Designing a Minibinder Against a Lysine-Rich Helical Surface

Today's target is a DUF4890 domain-containing protein from Chitinophagaceae, and the problem is one of mixed chemistry. The site is built from helices and crowded with lysines: Lys76, Lys86, Lys90, Lys91, Lys97 and Lys121, with Arg117 nearby. Scattered among them are acids (Glu83, Asp84, Asp95) and a few greasy or small residues (Leu65, Val87, Ile93, Ser72, Ser94). A binder has to answer positive charge without neglecting the acids or the hydrophobic patches, including the carbon chains of the lysines themselves. The structures and outcomes here are all computed, not measured, so take each statement about binding as a forecast from a model.

The target's sequence: MKKILLVCCFAVLGATSFAQSGPTDAPVSKEEKARQKARQEQDLNDAFKATGLTDSQVSSVREVLETASKASKELKANTALTEDQKVEAKKKISDDKNTRLKEIMGADTYRKWNEVRKEQKARASAE

The starting binder, 65 residues long: SPSPAEDRFLLAVVNVVYDKVLENDAGPIDDQTIRRVYRTARRIFRRDRSMSKDDIAAAAYRELF

In silico complex, binder last:
């Protein structure tokens, strides 16, 4: 009776130490990755609303962002480029993306978009 | 002036910072920003030469973006 109760207390303490570890977030679970993606999608939708984009503009912005993401992934997979060449390629991806975004939104809305996105990223880094 | 090996390392750090900028849509990558990131990375590296490329990049990103 007393020995069984002692074993139960140890098992409970063992379980709580597994639940405590914040650094085990470094190997991010499938559920945490899904939550991070959902948060990023929510932030994107909030930015569309905050800048007052039409549905047509939203569709165009999503295409621009997807194109830039795809180009960035292909660039990361390219092992033939020097570091200098990679920097220049990333500058071009950024320039093309931002030019298209400014064309879709206009200068004033594009400026507000950048402010909203910067605040969202700063908040995400603080978490 | 930095050695060629240090310059190559710092450019690799700049590339990791810009992966974060592109992934996070954190703003434009222009010539002024490239110079700011490079100088910031150099300052961080020279303060603590034991830091990895990824750790320097994270610190520089946090400071500038």

The first mutant carries Leu11→Phe/Leu22→Tyr/Ile29→Ala, and it is computed to be strongly unfavorable. In the starting design, Leu22 on helix 1 packs against the target's Lys90 and Ser94, while Ile29 in the following loop covers Lys90, Lys91 and Ser94 and makes a backbone hydrogen bond to Ser94. Leu11 only grazes the target. The mutant's model settles on no reliable arrangement, so its new contacts can't be read, nor can the blame be divided. The best design so far is still the start.

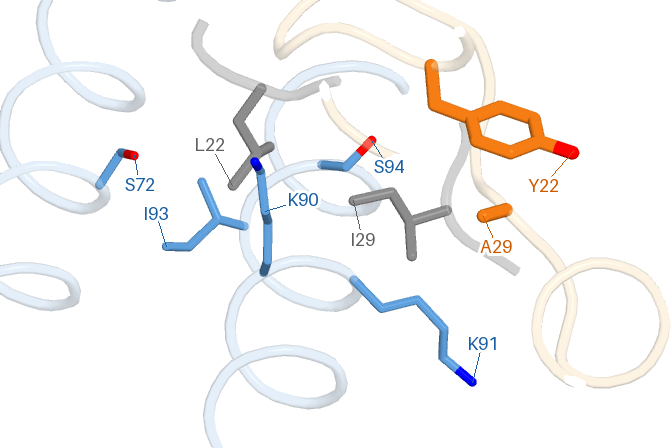
Close-up of Leu22→Tyr and Ile29→Ala, old side chains gray and new ones orange, with the target's Ser72, Lys90, Lys91, Ile93 and Ser94 in blue. Here and below, any dashes link polar atoms that lie close in one sampled model; a bond that most other predictions lack is treated as absent in the text.

Next comes Val16→Ile, a single substitution on helix 1, computed to be neutral. Neither side chain has a steady partner on the target. Leu22 gains packing on Ser72 and Ile34 on Lys91, but these do not shift the prediction. The start stays in place.

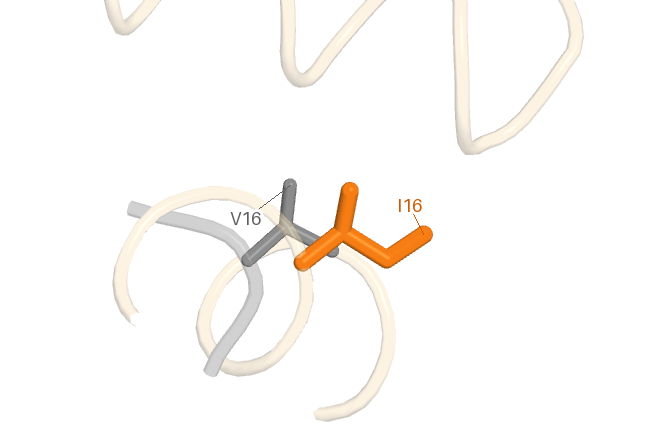
Close-up of Val16→Ile; no target residue is close enough to be drawn.

Now Asn15→Tyr/Tyr18→Lys/Asn24→Lys, all on helix 1. This mutant is predicted to diminish binding. Asn15 begins with a rich network: its side chain hydrogen-bonds to Glu83, Lys90 and the backbone of Glu83 and Val87, it packs on Lys86, and its own backbone bonds to Lys90. Tyr15 keeps only a hydrogen bond to Asp84 and packing on Val87. Tyrosine is bulkier and lacks the amide, which may be why the network goes. The pose also shifts, and Asp25 loses its salt bridge with Arg117. The three effects can't be separated, and the start remains the reference.

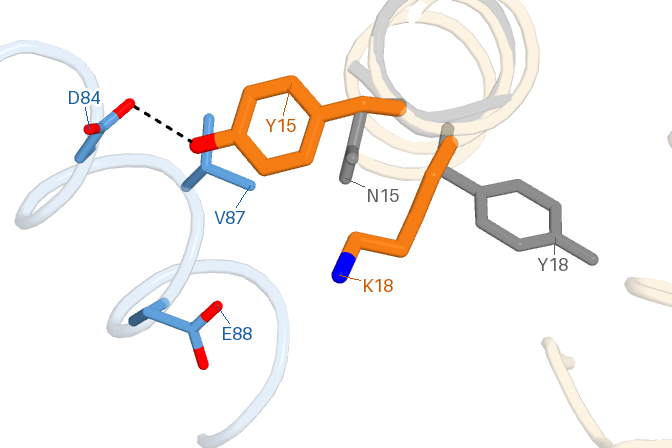
Close-up of Asn15→Tyr and Tyr18→Lys, the old binder laid onto the new pose, with the target's Asp84, Val87 and Glu88.

Leu11→Phe/Asp19→His/Leu22→Met follows, and it is computed to be highly unfavorable. Asp19, midway along helix 1, packs on the target's Lys76 and forms a salt bridge with Lys90. Histidine cannot supply that negative charge, a plausible part of the loss. Again no dependable pose emerges, so the mutant's contacts stay unknown, and we return to the start.

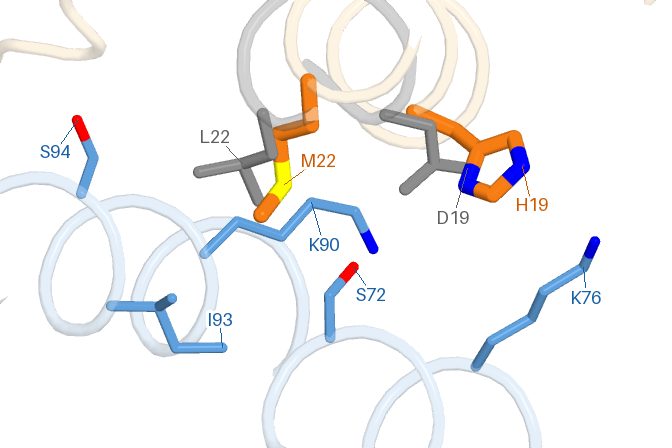
Close-up of Asp19→His and Leu22→Met, with the target's Ser72, Lys76, Lys90, Ile93 and Ser94.

The mutant Ile29→Lys/Asp30→His/Phe65→His is predicted to diminish binding severely. Lys29 loses every steady contact that Ile29 had. His30 does pick up packing on Lys91 and Ser94 and a hydrogen bond to Asp95, and His65 packs on Ser125. These gains evidently do not compensate in the model. One inference is that a charged lysine poorly replaces a greasy isoleucine here, though three substitutions came together and the pose moves. The start carries on.

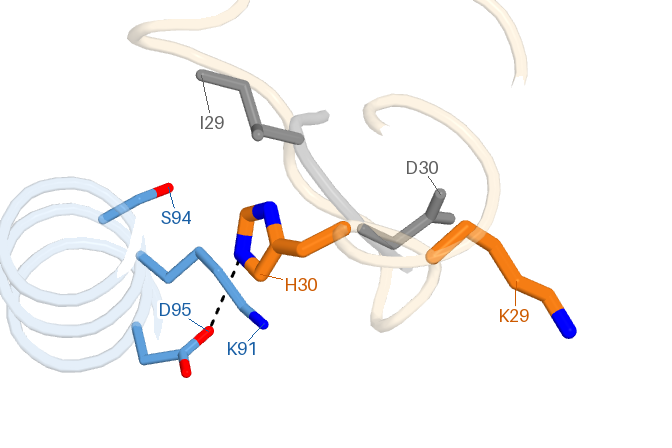
Close-up of Ile29→Lys and Asp30→His, the old binder laid onto the new pose, with the target's Lys91, Ser94 and Asp95.

Asn24→Ser, near the end of helix 1, is computed to be unfavorable. Asn24 merely brushes the target's Lys121, whereas Ser24 offers it a backbone hydrogen bond, and Tyr18 gains packing on Val87 and Lys90. But Ile29 gives up its packing on Lys90 and Lys91 and its bond to Ser94. That indirect loss may outweigh the local gain. The start is kept.

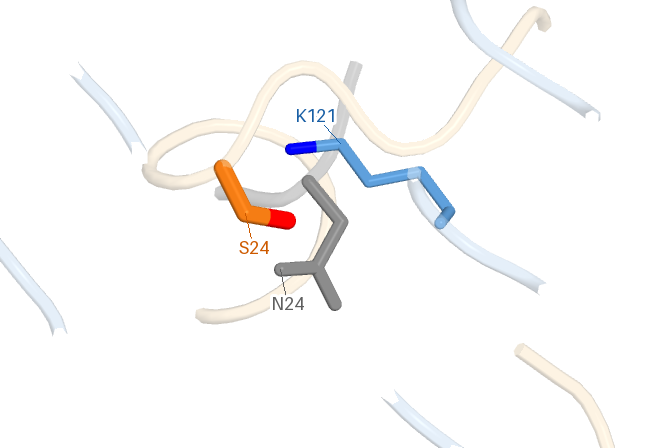
Close-up of Asn24→Ser, with the target's Lys121.

In the next mutant, Asp25→Thr changes the loop after helix 1, and the substitution is predicted to boost binding. That is surprising on paper: Asp25 forms salt bridges with the target's Lys97 and Arg117, and Thr25 offers only a backbone hydrogen bond to Lys121. The pose shifts, bringing Leu11 onto Asp84 and both Val14 and Asn15 onto Val87, while Leu22 and Ile29 lose packing on Lys90. The contacts don't clearly explain the gain. This mutant becomes the best design so far, and Thr25 is carried forward.

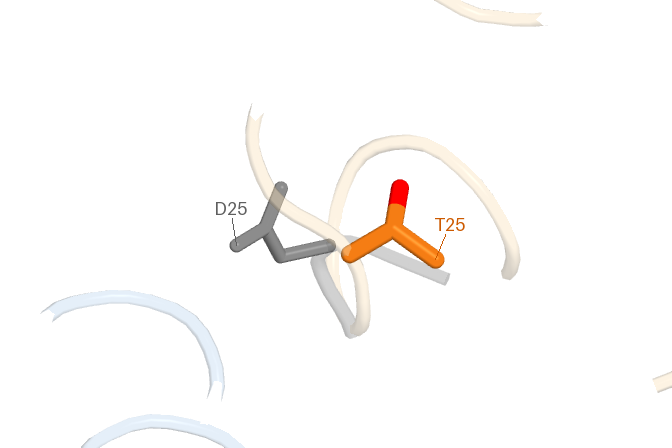
Close-up of Asp25→Thr, the old binder laid onto the new pose; no target residue is close enough to be drawn.

On that background, Asp7→His near the start of helix 1 is computed to be very unfavorable. Neither residue has a steady contact with the target. Leu22 even regains packing on Lys90 and Ser94, while Leu11 leaves Asp84 and Asn24 loses a hydrogen bond to Ser125. This mixed picture doesn't account for so large a drop. The Thr25 design stands.

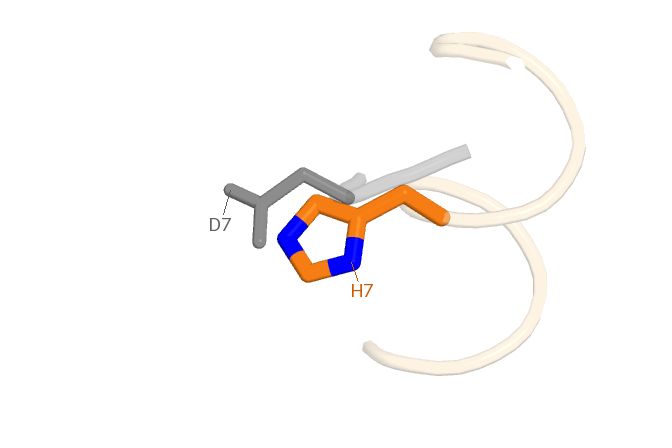
Close-up of Asp7→His; no target residue is close enough to be drawn.

Val13→Ser, also on helix 1, is predicted to diminish binding by a wide margin. Position 13 makes no steady contact before or after. Val14 and Asn15 lose their packing on the target's Val87, though Asn15 regains a backbone hydrogen bond to Lys90. Perhaps the greasy valine supports the binder's own fold, which polar serine would do less well, but the contacts alone can't show it. We keep the Thr25 design.

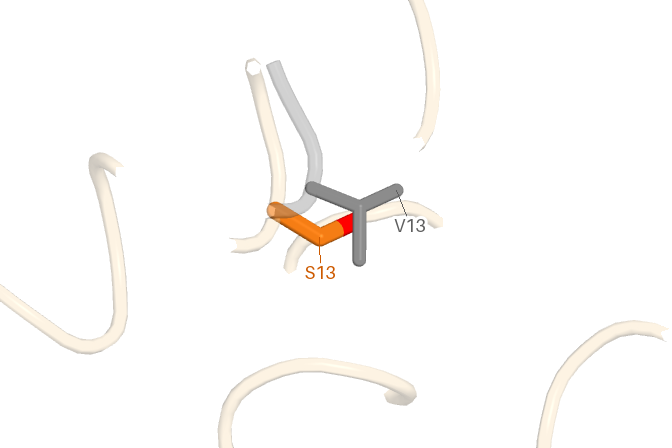
Close-up of Val13→Ser; no target residue is close enough to be drawn.

Next is Tyr18→Phe/Thr25→Asp/Asp54→Glu, which puts the original aspartate back in the loop. The combination is computed to be favorable. Asp25 recovers its salt bridges with the target's Lys97 and Arg117, a natural match of opposite charges. Phe18 touches Lys90 only lightly, where Tyr18 packed on Lys90 and Lys91, and position 54 on helix 3 has no steady contact either way. As the pose shifts, Asn15 regains Lys86 and its backbone bond to Lys90. No one substitution can claim the gain. All three go forward in the new best design so far.

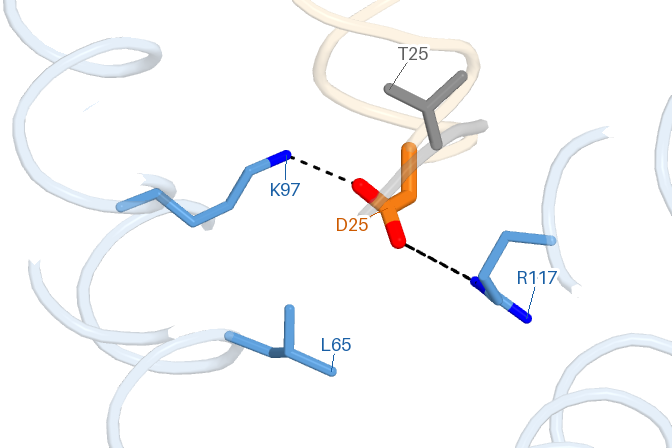
Close-up of Thr25→Asp, the old binder laid onto the new pose, with the target's Leu65, Lys97 and Arg117.

Arg8→Lys/Leu22→Val/Asp25→Asn is predicted to diminish binding. Asn25 exchanges the salt bridges for hydrogen bonds to the target's Lys97 and Asn114, as expected when the negative charge disappears. Val22 swaps packing on Ser72 and Lys90 for Ser94, plus a backbone bond to Lys97. Elsewhere, Asp31 loses its salt bridge with Lys91, and Ile29 its bond to Ser94. The shares are unresolved, and the Phe18/Asp25/Glu54 design holds.

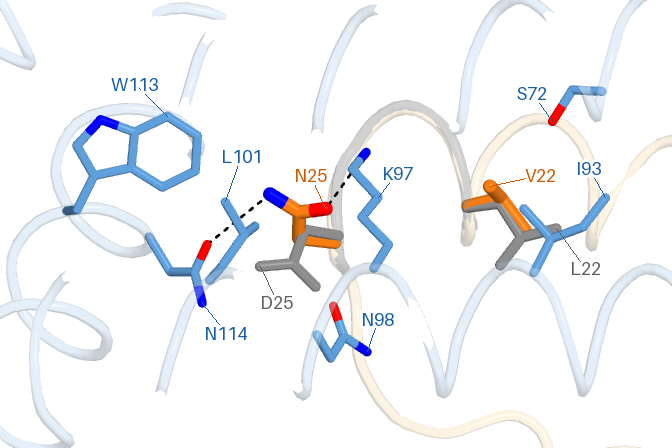
Close-up of Leu22→Val and Asp25→Asn, the old binder laid onto the new pose, with the target's Ser72, Ile93, Lys97, Asn98, Leu101, Trp113 and Asn114.

With Asn15→Lys/Pro28→Ala/Asp31→Asn, the outcome is computed to be sharply unfavorable. Asn15 has its full network at this point, and Asp31, at the start of helix 2, pairs with the target's Lys91. Removing one negative charge and adding a positive one suits a lysine-rich surface badly, a reasonable but unproven explanation. The model gives no trustworthy pose, and the previous best remains.

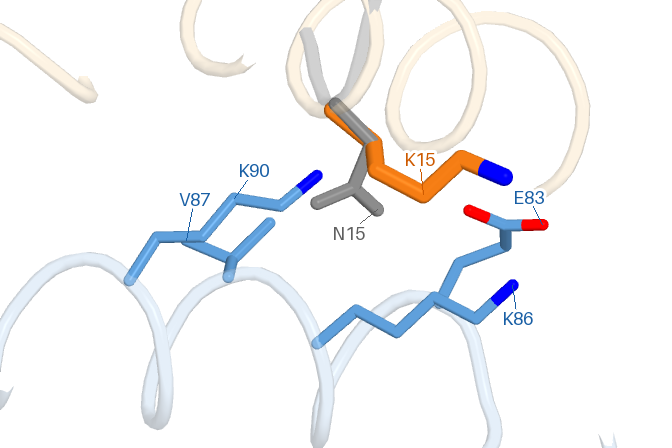
Close-up of Asn15→Lys, the variant laid onto the earlier design's pose, with the target's Glu83, Lys86, Val87 and Lys90.

Ala12→Arg, on helix 1, is predicted to leave binding essentially unchanged. Both residues pack on the target's Glu83, and arginine's positive charge earns no recorded salt bridge there. Similar contacts fit a similar outcome. The best design so far keeps Ala12.

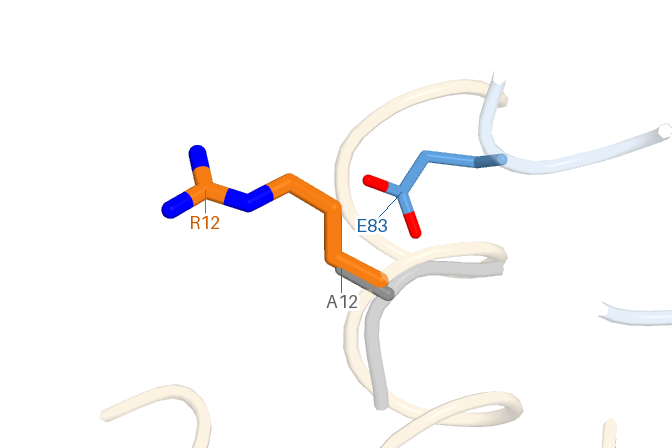
Close-up of Ala12→Arg, with the target's Glu83.

The mutant Ala12→His/Asp19→Tyr/Ala26→Tyr is computed to be far less favorable. His12 adds a hydrogen bond to Glu83, Tyr26 packs on Lys121, and Tyr19 hydrogen-bonds to Lys90 and the backbone of Lys76. Contacts are plentiful, yet Asp19's salt bridge with Lys90 is gone, and neutral tyrosine can't restore it. That may contribute, alongside a shifted pose. Nothing is carried forward.

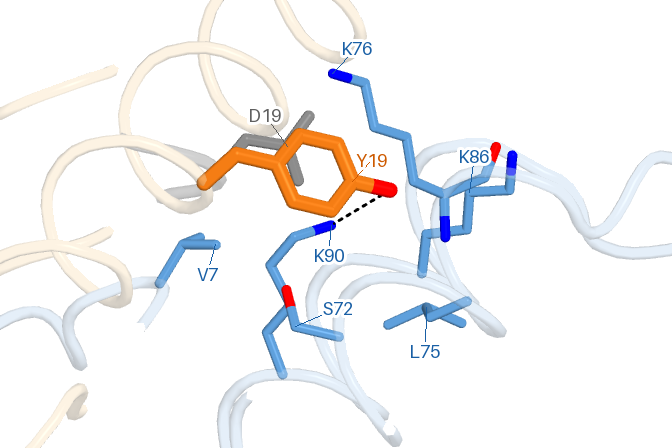
Close-up of Asp19→Tyr, with the target's Val7, Ser72, Leu75, Lys76, Lys86 and Lys90.

Ala12→Ser/Leu22→Phe/Ile34→Met is predicted to diminish binding. Ser12 still packs on Glu83, and Phe22 keeps Ser72 and Lys90 while adding Ile93. On helix 2, however, Met34 only skims Val87, where Ile34 packs firmly. That is the one visible loss, though the trio hides its weight. The reference is unchanged.

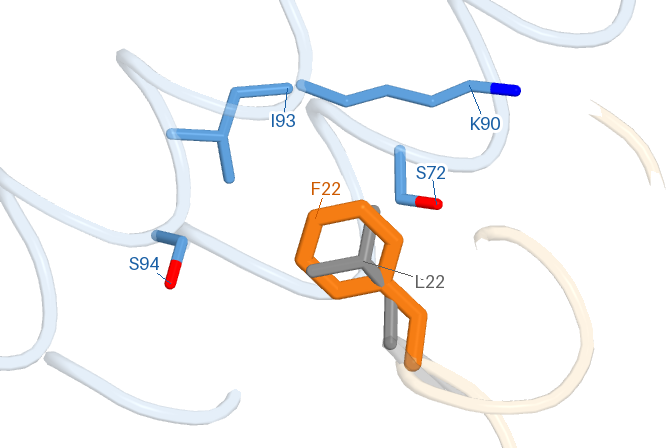
Close-up of Leu22→Phe, with the target's Ser72, Lys90, Ile93 and Ser94.

Ile29→Lys now stands alone, and it is computed to be heavily unfavorable. Lys29 retains packing on Ser94 but loses Lys90, Lys91 and the backbone bond to Ser94. The likely reason is that a greasy side chain gives way to a positive charge beside two target lysines. Ile29 stays.

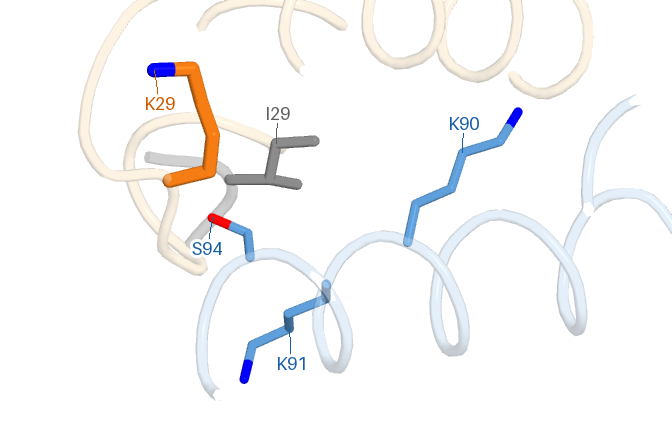
Close-up of Ile29→Lys, with the target's Lys90, Lys91 and Ser94.

Ile29→Gly tests the same position without adding charge, and it too is predicted to diminish binding greatly. The backbone hydrogen bond to Ser94 survives, but all the packing vanishes. This suggests that the isoleucine side chain itself matters. It remains in the best design so far.

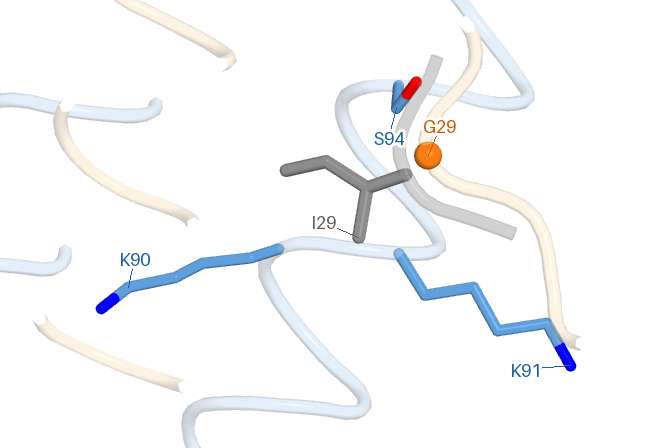
Close-up of Ile29→Gly, with the target's Lys90, Lys91 and Ser94.

Asn15→Gln is a subtle substitution, one carbon longer with the same amide, and it is computed to be unfavorable. Gln15 still bonds to Glu83 and Lys90 and packs on Lys86, but its side chain no longer reaches the backbone of Glu83 and Val87. The extra length probably upsets the fit. Asp31 also loses its salt bridge with Lys91. Asn15 is retained.

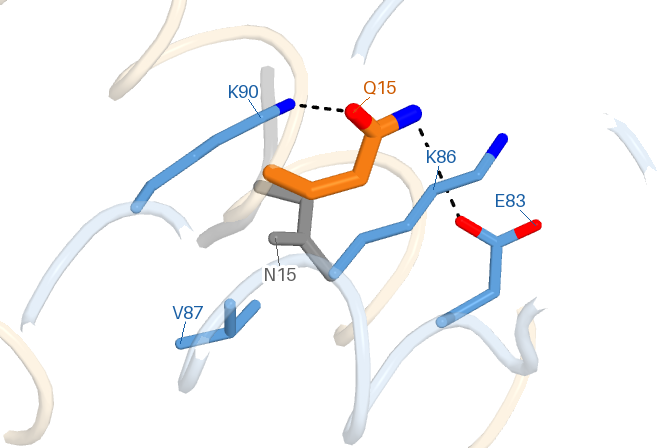
Close-up of Asn15→Gln, with the target's Glu83, Lys86, Val87 and Lys90.

Ala12→His, tried singly, is computed to be neutral. His12 gains a hydrogen bond to the target's Glu83 and still packs there, while Leu22 loses Ser72. A small gain and a small loss may cancel. Ala12 stays.

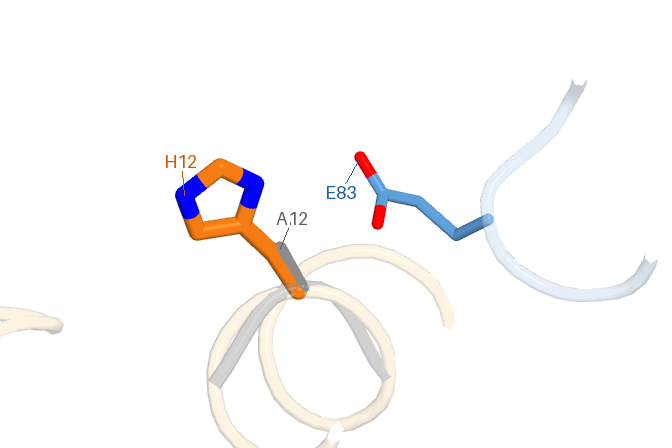
Close-up of Ala12→His, with the target's Glu83.

So the overall best is the Phe18/Asp25/Glu54 design, predicted to bind far better than the start. It differs from the start only by Tyr18→Phe and Asp54→Glu, whose separate effects remain unknown: SPSPAEDRFLLAVVNVVFDKVLENDAGPIDDQTIRRVYRTARRIFRRDRSMSKEDIAAAAYRELF

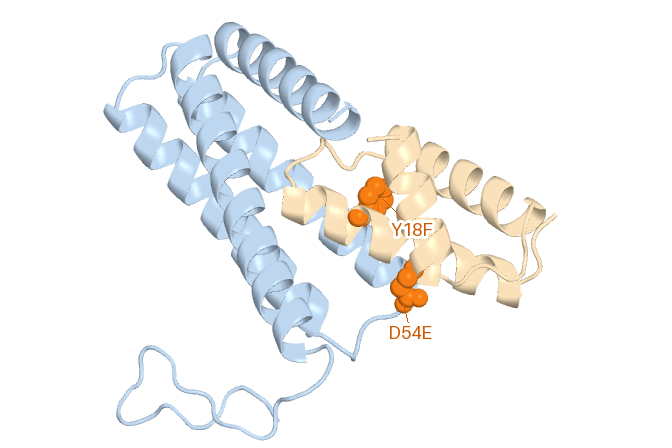
The whole complex, target pale blue and binder pale orange, with the side chains that differ from the start as orange spheres.

What, then, does this target want from a binder? The predictions favor asparagine at position 15, where even glutamine costs something, and isoleucine at 29, where both lysine and glycine alone are costly. Acids at 19 and 31 suit the lysines at 90 and 91, though their replacements were tested only in company. Position 25 is less settled: aspartate pairs with Lys97 and Arg117, yet threonine was favored on the starting background. Leucine at 22 and isoleucine at 34 supply greasy packing, and no mutant replacing either improved the prediction, but none tested them alone. Position 12 tolerates arginine or histidine without reward. Avoid placing positive charge or empty space at 29, and don't treat residues that miss the target as free to change: substitutions at 7 and 13 were predicted to be very costly, at least with Thr25 present. Above all, a new contact is no guarantee of a better computed outcome.